# Fitting a nanobody to a KEOPS complex subunit

An aspartate sits on a helix of this target, a negative charge among leucines, isoleucines and phenylalanines. The protein is a KEOPS complex subunit from Candidatus Marsarchaeota, possibly just one domain of it, and the binder is a 119-residue nanobody. All structures and outcomes here are computed predictions, plausible but untested by experiment.

Target sequence: MEAKWHLNLKMFFNDRILASKVNKILLVDVKDLPPDTTFEQKVCDTLLIVQCSSRSSKTFRSTIDSFLEDLQLCLKILVDKE

Starting nanobody: QVQLQESGGGLVQPGGSLRLSCAASGFTFSKRHMYWVRQAPEKGLEWVSTILAEDGETYYKDSVKGRFTVSRDNAKNTLYLQMNSLKPEDAAQYYCATGNGPLTSFAYRGQGTQVTVSS

The predicted pose of the binder on its target:
Amino acid sequence: MEAKWHLNLKMFFNDRILASKVNKILLVDVKDLPPDTTFEQKVCDTLLIVQCSSRSSKTFRSTIDSFLEDLQLCLKILVDKE
Amino acid sequence: QVQLQESGGGLVQPGGSLRLSCAASGFTFSKRHMYWVRQAPEKGLEWVSTILAEDGETYYKDSVKGRFTVSRDNAKNTLYLQMNSLKPEDAAQYYCATGNGPLTSFAYRGQGTQVTVSS
Repeated sequence: MEAKWHLNLKMFFNDRILASKVNKILLVDVKDLPPDTTFEQKVCDTLLIVQCSSRSSKTFRSTIDSFLEDLQLCLKILVDKE
Repeated sequence: QVQLQESGGGLVQPGGSLRLSCAASGFTFSKRHMYWVRQAPEKGLEWVSTILAEDGETYYKDSVKGRFTVSRDNAKNTLYLQMNSLKPEDAAQYYCATGNGPLTSFAYRGQGTQVTVSS
């Protein structure tokens, strides 16, 4: 309830199909998150919104780091394909 | 405790085929995206293919598209990679991989299986 760390990330894409595919690839079952951390992800048209909050600085940082690592892979899969 | 075990690698001539298998345990296999990655000597880990949990949609690195086919059997908790028309540049240690929940794509991988392509 008393989360201290918050992130609201908005990513705009030129193409709604790309936004939808990025959302699909990044969207997974969240059952392994600690109870003091929330992570929400949704897409609306060309906009992907990610919201993360946590009581723990360590958990917050590791969750964001993992998301960015996954995003980098996702872009490699969909755009760069190298 | 996630466990992944690859098998099916071997020595094959250029143009040949191999089928890799990955036995999975310790997690709800059907709810995880699964990945094939590979590592050649002196190179970093390279993404090869992905199969999504939701609808089973597949994605491939451009250099393997049309030659490799990823598939999964959720009843057997097994991931497969059918590799056809193998080339020398495909030679590598192949790993199956998954994340730890929603956000870690390659947090877990097995010991790998070696694919060698030589004439």

Numbering runs sequentially along each chain, without an antibody scheme. At the start, the binder's CDR3 loop hydrogen-bonds to that aspartate, D70, while CDR1 and CDR2 gather around target K24 and I25. Each trial alters the best design so far, called the template, and is compared with it.

## Trial 1: P102R

Does P102R give better predicted affinity than the template has?

Result: No, about equal. In CDR3, proline rests against target V28 and V30. Arginine reaches target F39 instead but approaches the like charge of target K31, so gains and costs may cancel. The template stays.

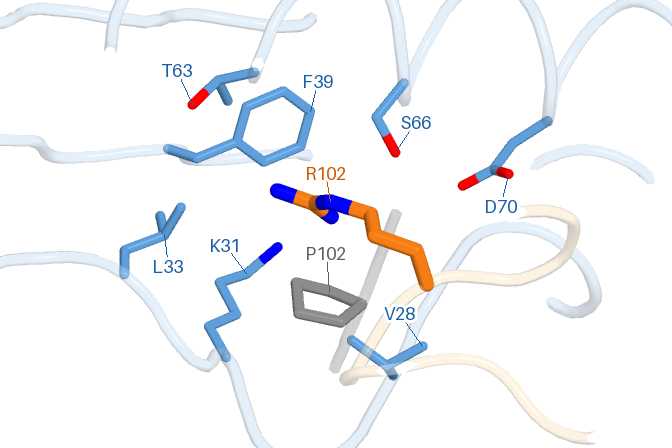
P102R, with the old side chain gray, the new one orange, and target V28, K31, L33, F39, T63, S66 and D70 blue. Dashes in these pictures mark polar contacts in a single prediction; the text counts only contacts that most of the models share.

## Trial 2: K31H + H33V + Y59W + G101S

Would K31H + H33V + Y59W + G101S, spanning all three CDRs, help or hurt the modelled interaction?

Result: Hurt. The variant cannot be placed reliably. Valine cannot reproduce binder H33's hydrogen bonds to the backbone of target K24 and I25, and tryptophan may crowd Y59's site, but no single substitution can be blamed.

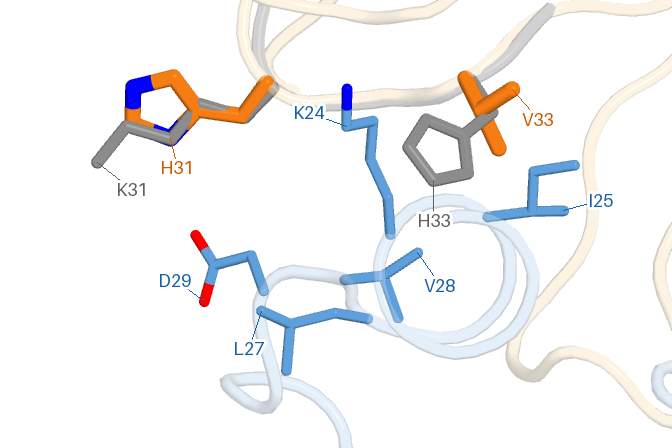
H33V and K31H laid onto the template's pose, with target K24, I25, L27, V28 and D29.

## Trial 3: Y59T

Which way is Y59T predicted to shift affinity?

Result: Downward; affinity is expected to drop. This CDR2 tyrosine covers target I25, I77 and L78. Threonine is probably too short to span that hydrophobic patch, and the model finds no convincing binding arrangement.

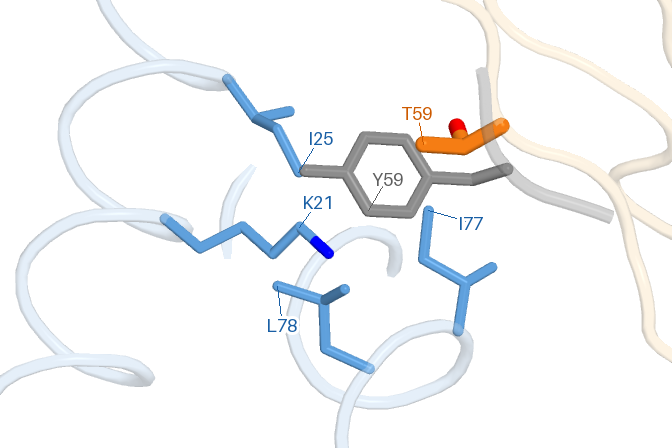
Y59T with target K21, I25, I77 and L78.

## Trial 4: P102R + L103F + T104N + S105A

Does rewriting CDR3 with P102R + L103F + T104N + S105A improve on the template's predicted affinity?

Result: Yes, predicted affinity is better. F103 keeps leucine's contacts with target F39, S66 and F67, loses T63, and adds V28, V30 and D70. R102 lies against target D32.

Binder residues 104 and 105 still hydrogen-bond to target D70 through their backbones, although the serine's side-chain bond is gone. The larger ring may fill its pocket better, but the gain belongs to the group, which enters the template together.

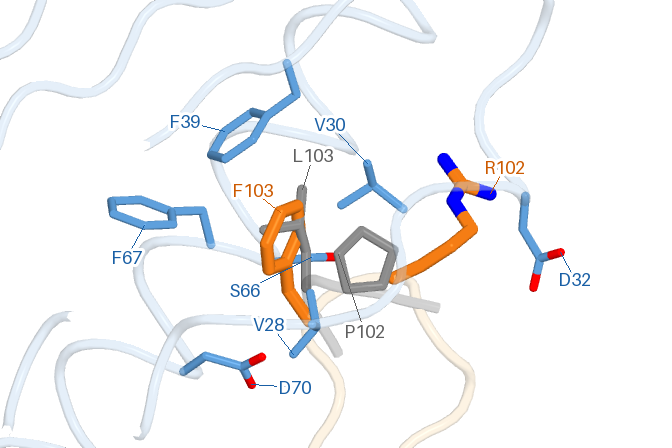
L103F and P102R with target V28, V30, D32, F39, S66, F67 and D70.

## Trial 5: Y35I + N100H + A105H + F106V

Would Y35I + N100H + A105H + F106V help or hurt predicted binding?

Result: Hurt. No dependable complex emerges. In the template, binder Y35 and N100 only graze the target, A105 bonds to target D70, and F106 leans on target L73. Histidine might crowd the aspartate, or valine fall short of the leucine, but these effects cannot be separated.

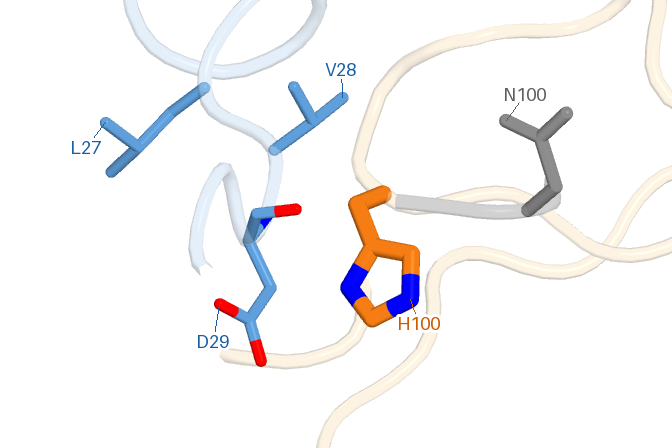
N100H laid onto the template's pose, with target L27, V28 and D29.

## Trial 6: F106L

In which direction does F106L move predicted affinity?

Result: Upward. Leucine keeps this CDR3 position against target L73 with less bulk. Elsewhere, binder H33 gains target V28, binder Y35 gains target I77, and binder F103 trades target V28, V30 and D70 for T63. The smaller side chain may let its neighbours settle, and F106L joins the template.

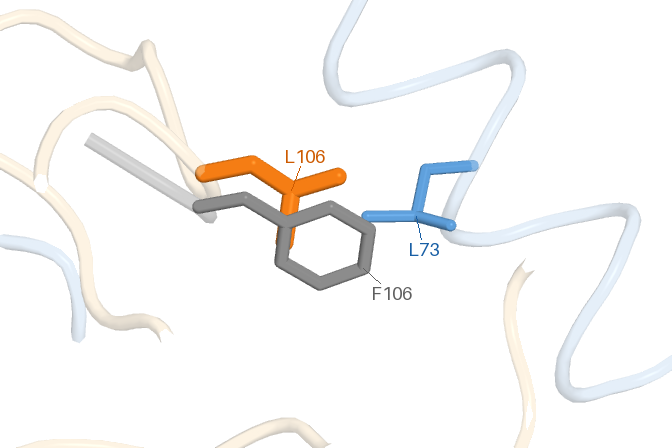
F106L with target L73.

## Trial 7: Y59F

Does Y59F bring better computed affinity than the template's?

Result: No, about the same. Phenylalanine retains target I77 and L78 and adds I25, while binder H33 loses target V28. Together with Y59T, this suggests that the ring matters here and the hydroxyl contributes little. The template keeps tyrosine.

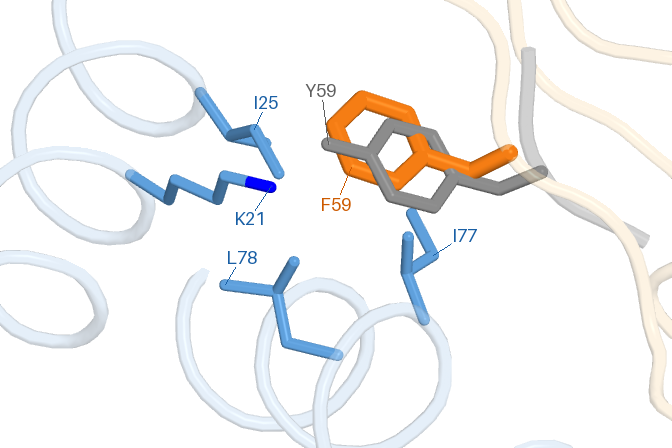
Y59F with target K21, I25, I77 and L78.

## Trial 8: N100R

Would N100R help or hurt the predicted interaction?

Result: Help, and greatly. The CDR3 asparagine has no consistent partner, and arginine only brushes target D32, so direct contacts do not explain the gain.

The new bonds appear elsewhere. Binder K31 forms a salt bridge with target D29, while binder H33 and R102 hydrogen-bond to the backbones of target L27 and L26, respectively. Extra positive charge may suit this acidic target loop. N100R is carried forward.

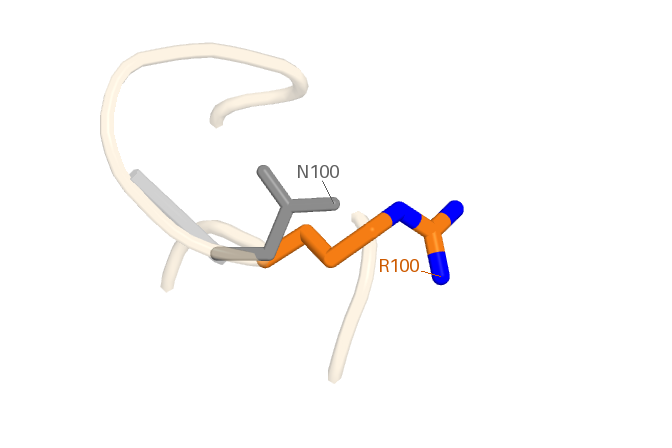
N100R, with no target residue near enough to be drawn.

## Trial 9: N104T

Which way should N104T shift affinity?

Result: Sharply downward, the model predicts. Restoring threonine preserves the backbone bond to target D70 but removes asparagine's hydrogen bond to target S66. Binder H33 and R102 also lose their bonds to target L27 and L26, suggesting that the amide helps position CDR3. N104 stays.

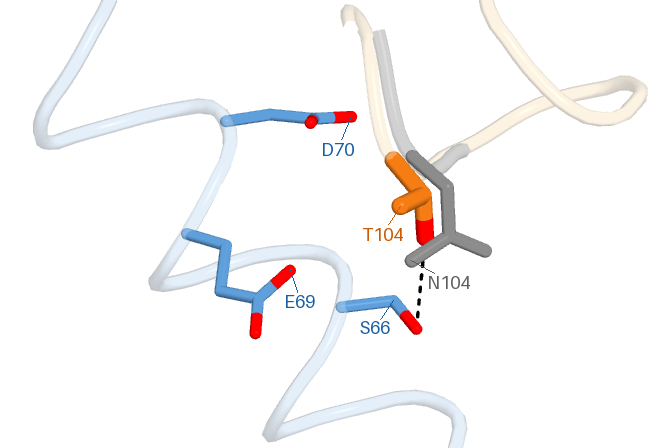
N104T with target S66, E69 and D70.

## Trial 10: L52Q

Does L52Q give the binder better predicted affinity?

Result: No, far poorer. In CDR2, leucine nestles against target K24 and I25. A polar amide probably suits the isoleucine and the lysine's hydrocarbon stem badly, though the variant's placement is too uncertain to show new contacts.

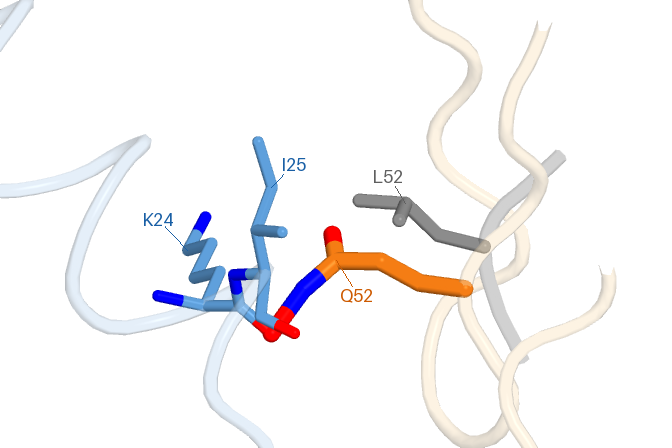
L52Q with target K24 and I25.

## Trial 11: R102Y

Would R102Y help or hurt modelled binding?

Result: Hurt. Arginine hydrogen-bonds to target Q41 and the L26 backbone while touching L27 and F39. Tyrosine instead lies along target V30, D32 and L33, with a backbone bond to D29, and binder K31 loses its salt bridge. The ring apparently cannot replace arginine's long polar reach.

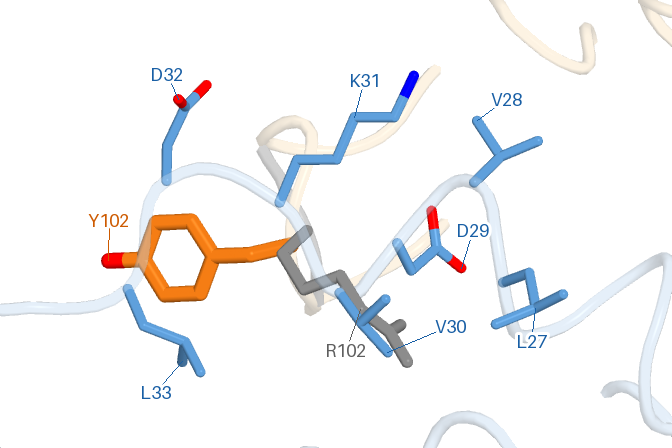
R102Y with target L27, V28, D29, V30, K31, D32 and L33.

## Trial 12: F103I

Where does F103I send predicted affinity?

Result: Steeply downward. The template's phenylalanine occupies a pocket lined by target L33, F39, T63, S66 and F67. Shorter, branched isoleucine reaches only S66 and F67, probably leaving the pocket underfilled. Bonds from CDR1 to target L27 and D29 also disappear.

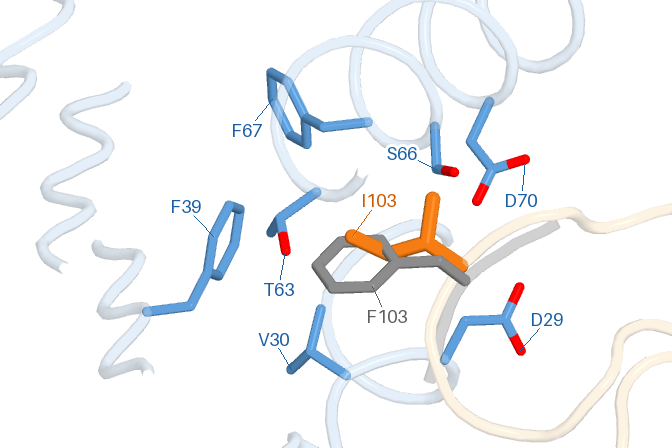
F103I with target D29, V30, F39, T63, S66, F67 and D70.

## Trial 13: F103G

Does F103G improve on the template's computed affinity?

Result: No, it is predicted to be much poorer. Glycine makes a backbone hydrogen bond to target D70 but has no side chain to put in the pocket. Its flexibility may also loosen CDR3, where neighbouring R102 loses contact with target L27.

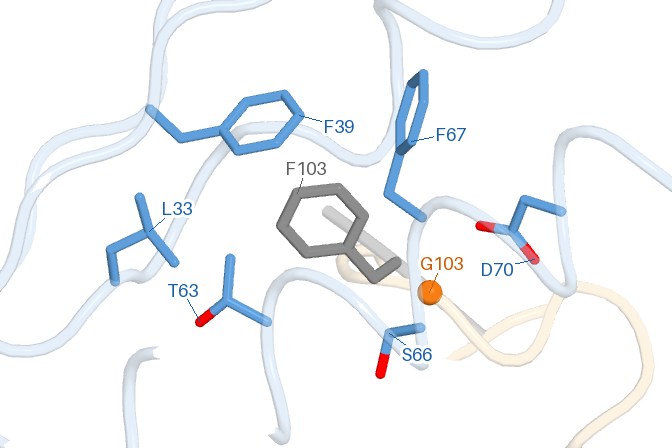
F103G with target L33, F39, T63, S66, F67 and D70.

## Trial 14: H33L + T50V + R102L + N104K

Would H33L + T50V + R102L + N104K help or hurt the predicted interaction?

Result: Hurt, badly. The model cannot settle on a trustworthy complex. Binder T50 only skims target I77, but H33, R102 and N104 all supply side-chain hydrogen bonds. Leucine cannot make these, and lysine has a different reach from asparagine. Lost bonds are a plausible cause, with each substitution's share unknown.

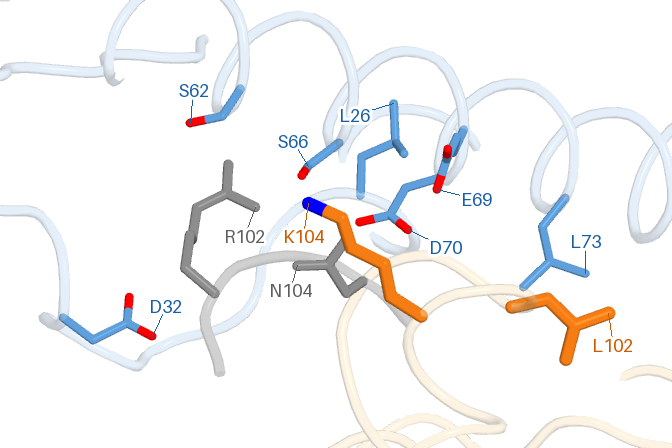
R102L and N104K laid onto the template's pose, with target L26, D32, S62, S66, E69, D70 and L73.

## Trial 15: F103L

In which direction is F103L expected to move affinity?

Result: Downward, with a large predicted drop. The original leucine holds target T63, S66 and F67 but misses L33 and F39, and bonds to target L26, L27 and D29 vanish elsewhere. With isoleucine and glycine also falling short, this template appears to need the ring to span the pocket.

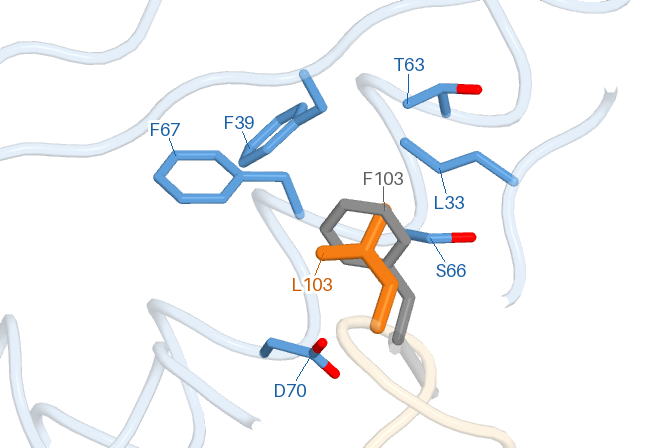
F103L with target L33, F39, T63, S66, F67 and D70.

## Trial 16: Y35D

Does Y35D give better predicted affinity than the template has?

Result: No, far poorer. The CDR1 tyrosine touches target L73, whereas aspartate finds no lasting partner. The binder shifts, gaining a salt bridge from its R32 to target D32 but losing the one from its K31 to target D29. A charge beside this hydrophobic surface is probably costly.

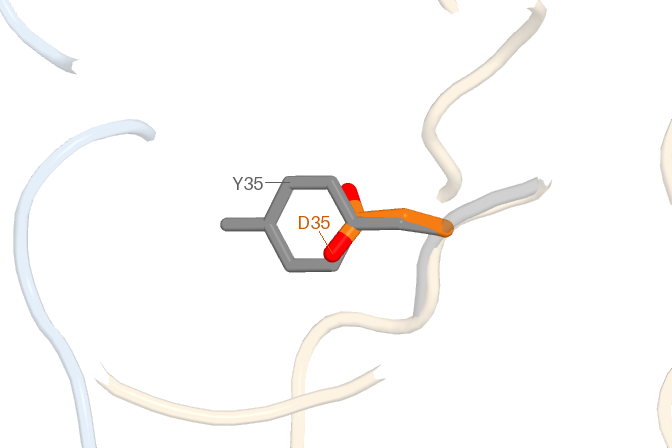
Y35D, with the old binder laid onto the new pose and no target residue near enough to be drawn.

## The best design

The design from trial 8 is the best overall and is predicted to bind far better than the start. It carries N100R + P102R + L103F + T104N + S105A + F106L, all in CDR3.

Final nanobody: QVQLQESGGGLVQPGGSLRLSCAASGFTFSKRHMYWVRQAPEKGLEWVSTILAEDGETYYKDSVKGRFTVSRDNAKNTLYLQMNSLKPEDAAQYYCATGRGRFNALAYRGQGTQVTVSS

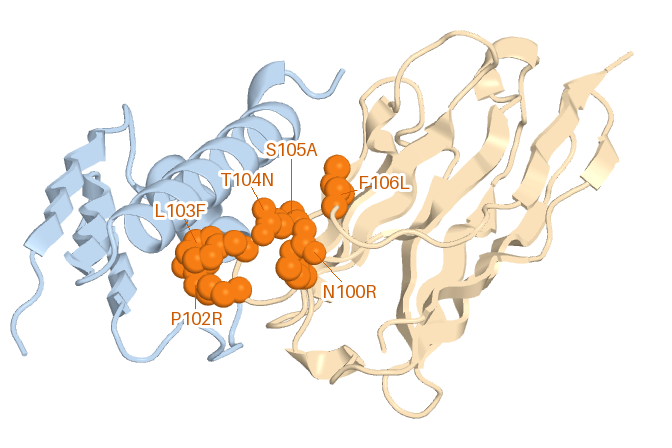
The whole final complex, with the target pale blue, the binder pale orange, and side chains that differ from the start as orange spheres.

## What this target wants

The predictions favor phenylalanine at binder position 103, filling the pocket around target F39 and F67. Beside it, they favor arginine at 102 to reach target L26 and Q41, asparagine at 104 for target S66, and a backbone at 104 and 105 that bonds to target D70. Arginine at 100 seems to help indirectly, and leucine at 106 is preferred to phenylalanine against target L73.

Outside CDR3, the favored design keeps H33 bonded to the target's backbone and pairs opposite charges: binder K31 with target D29, and binder D55 and E57 with target K24. Hydrophobic surfaces are covered by binder Y35, W47, L52 and either tyrosine or phenylalanine at 59.

The predictions argue against shrinking binder residues 59 or 103, replacing the hydrogen-bonding side chains at 102 or 104, and putting a polar amide at 52 or a negative charge at 35.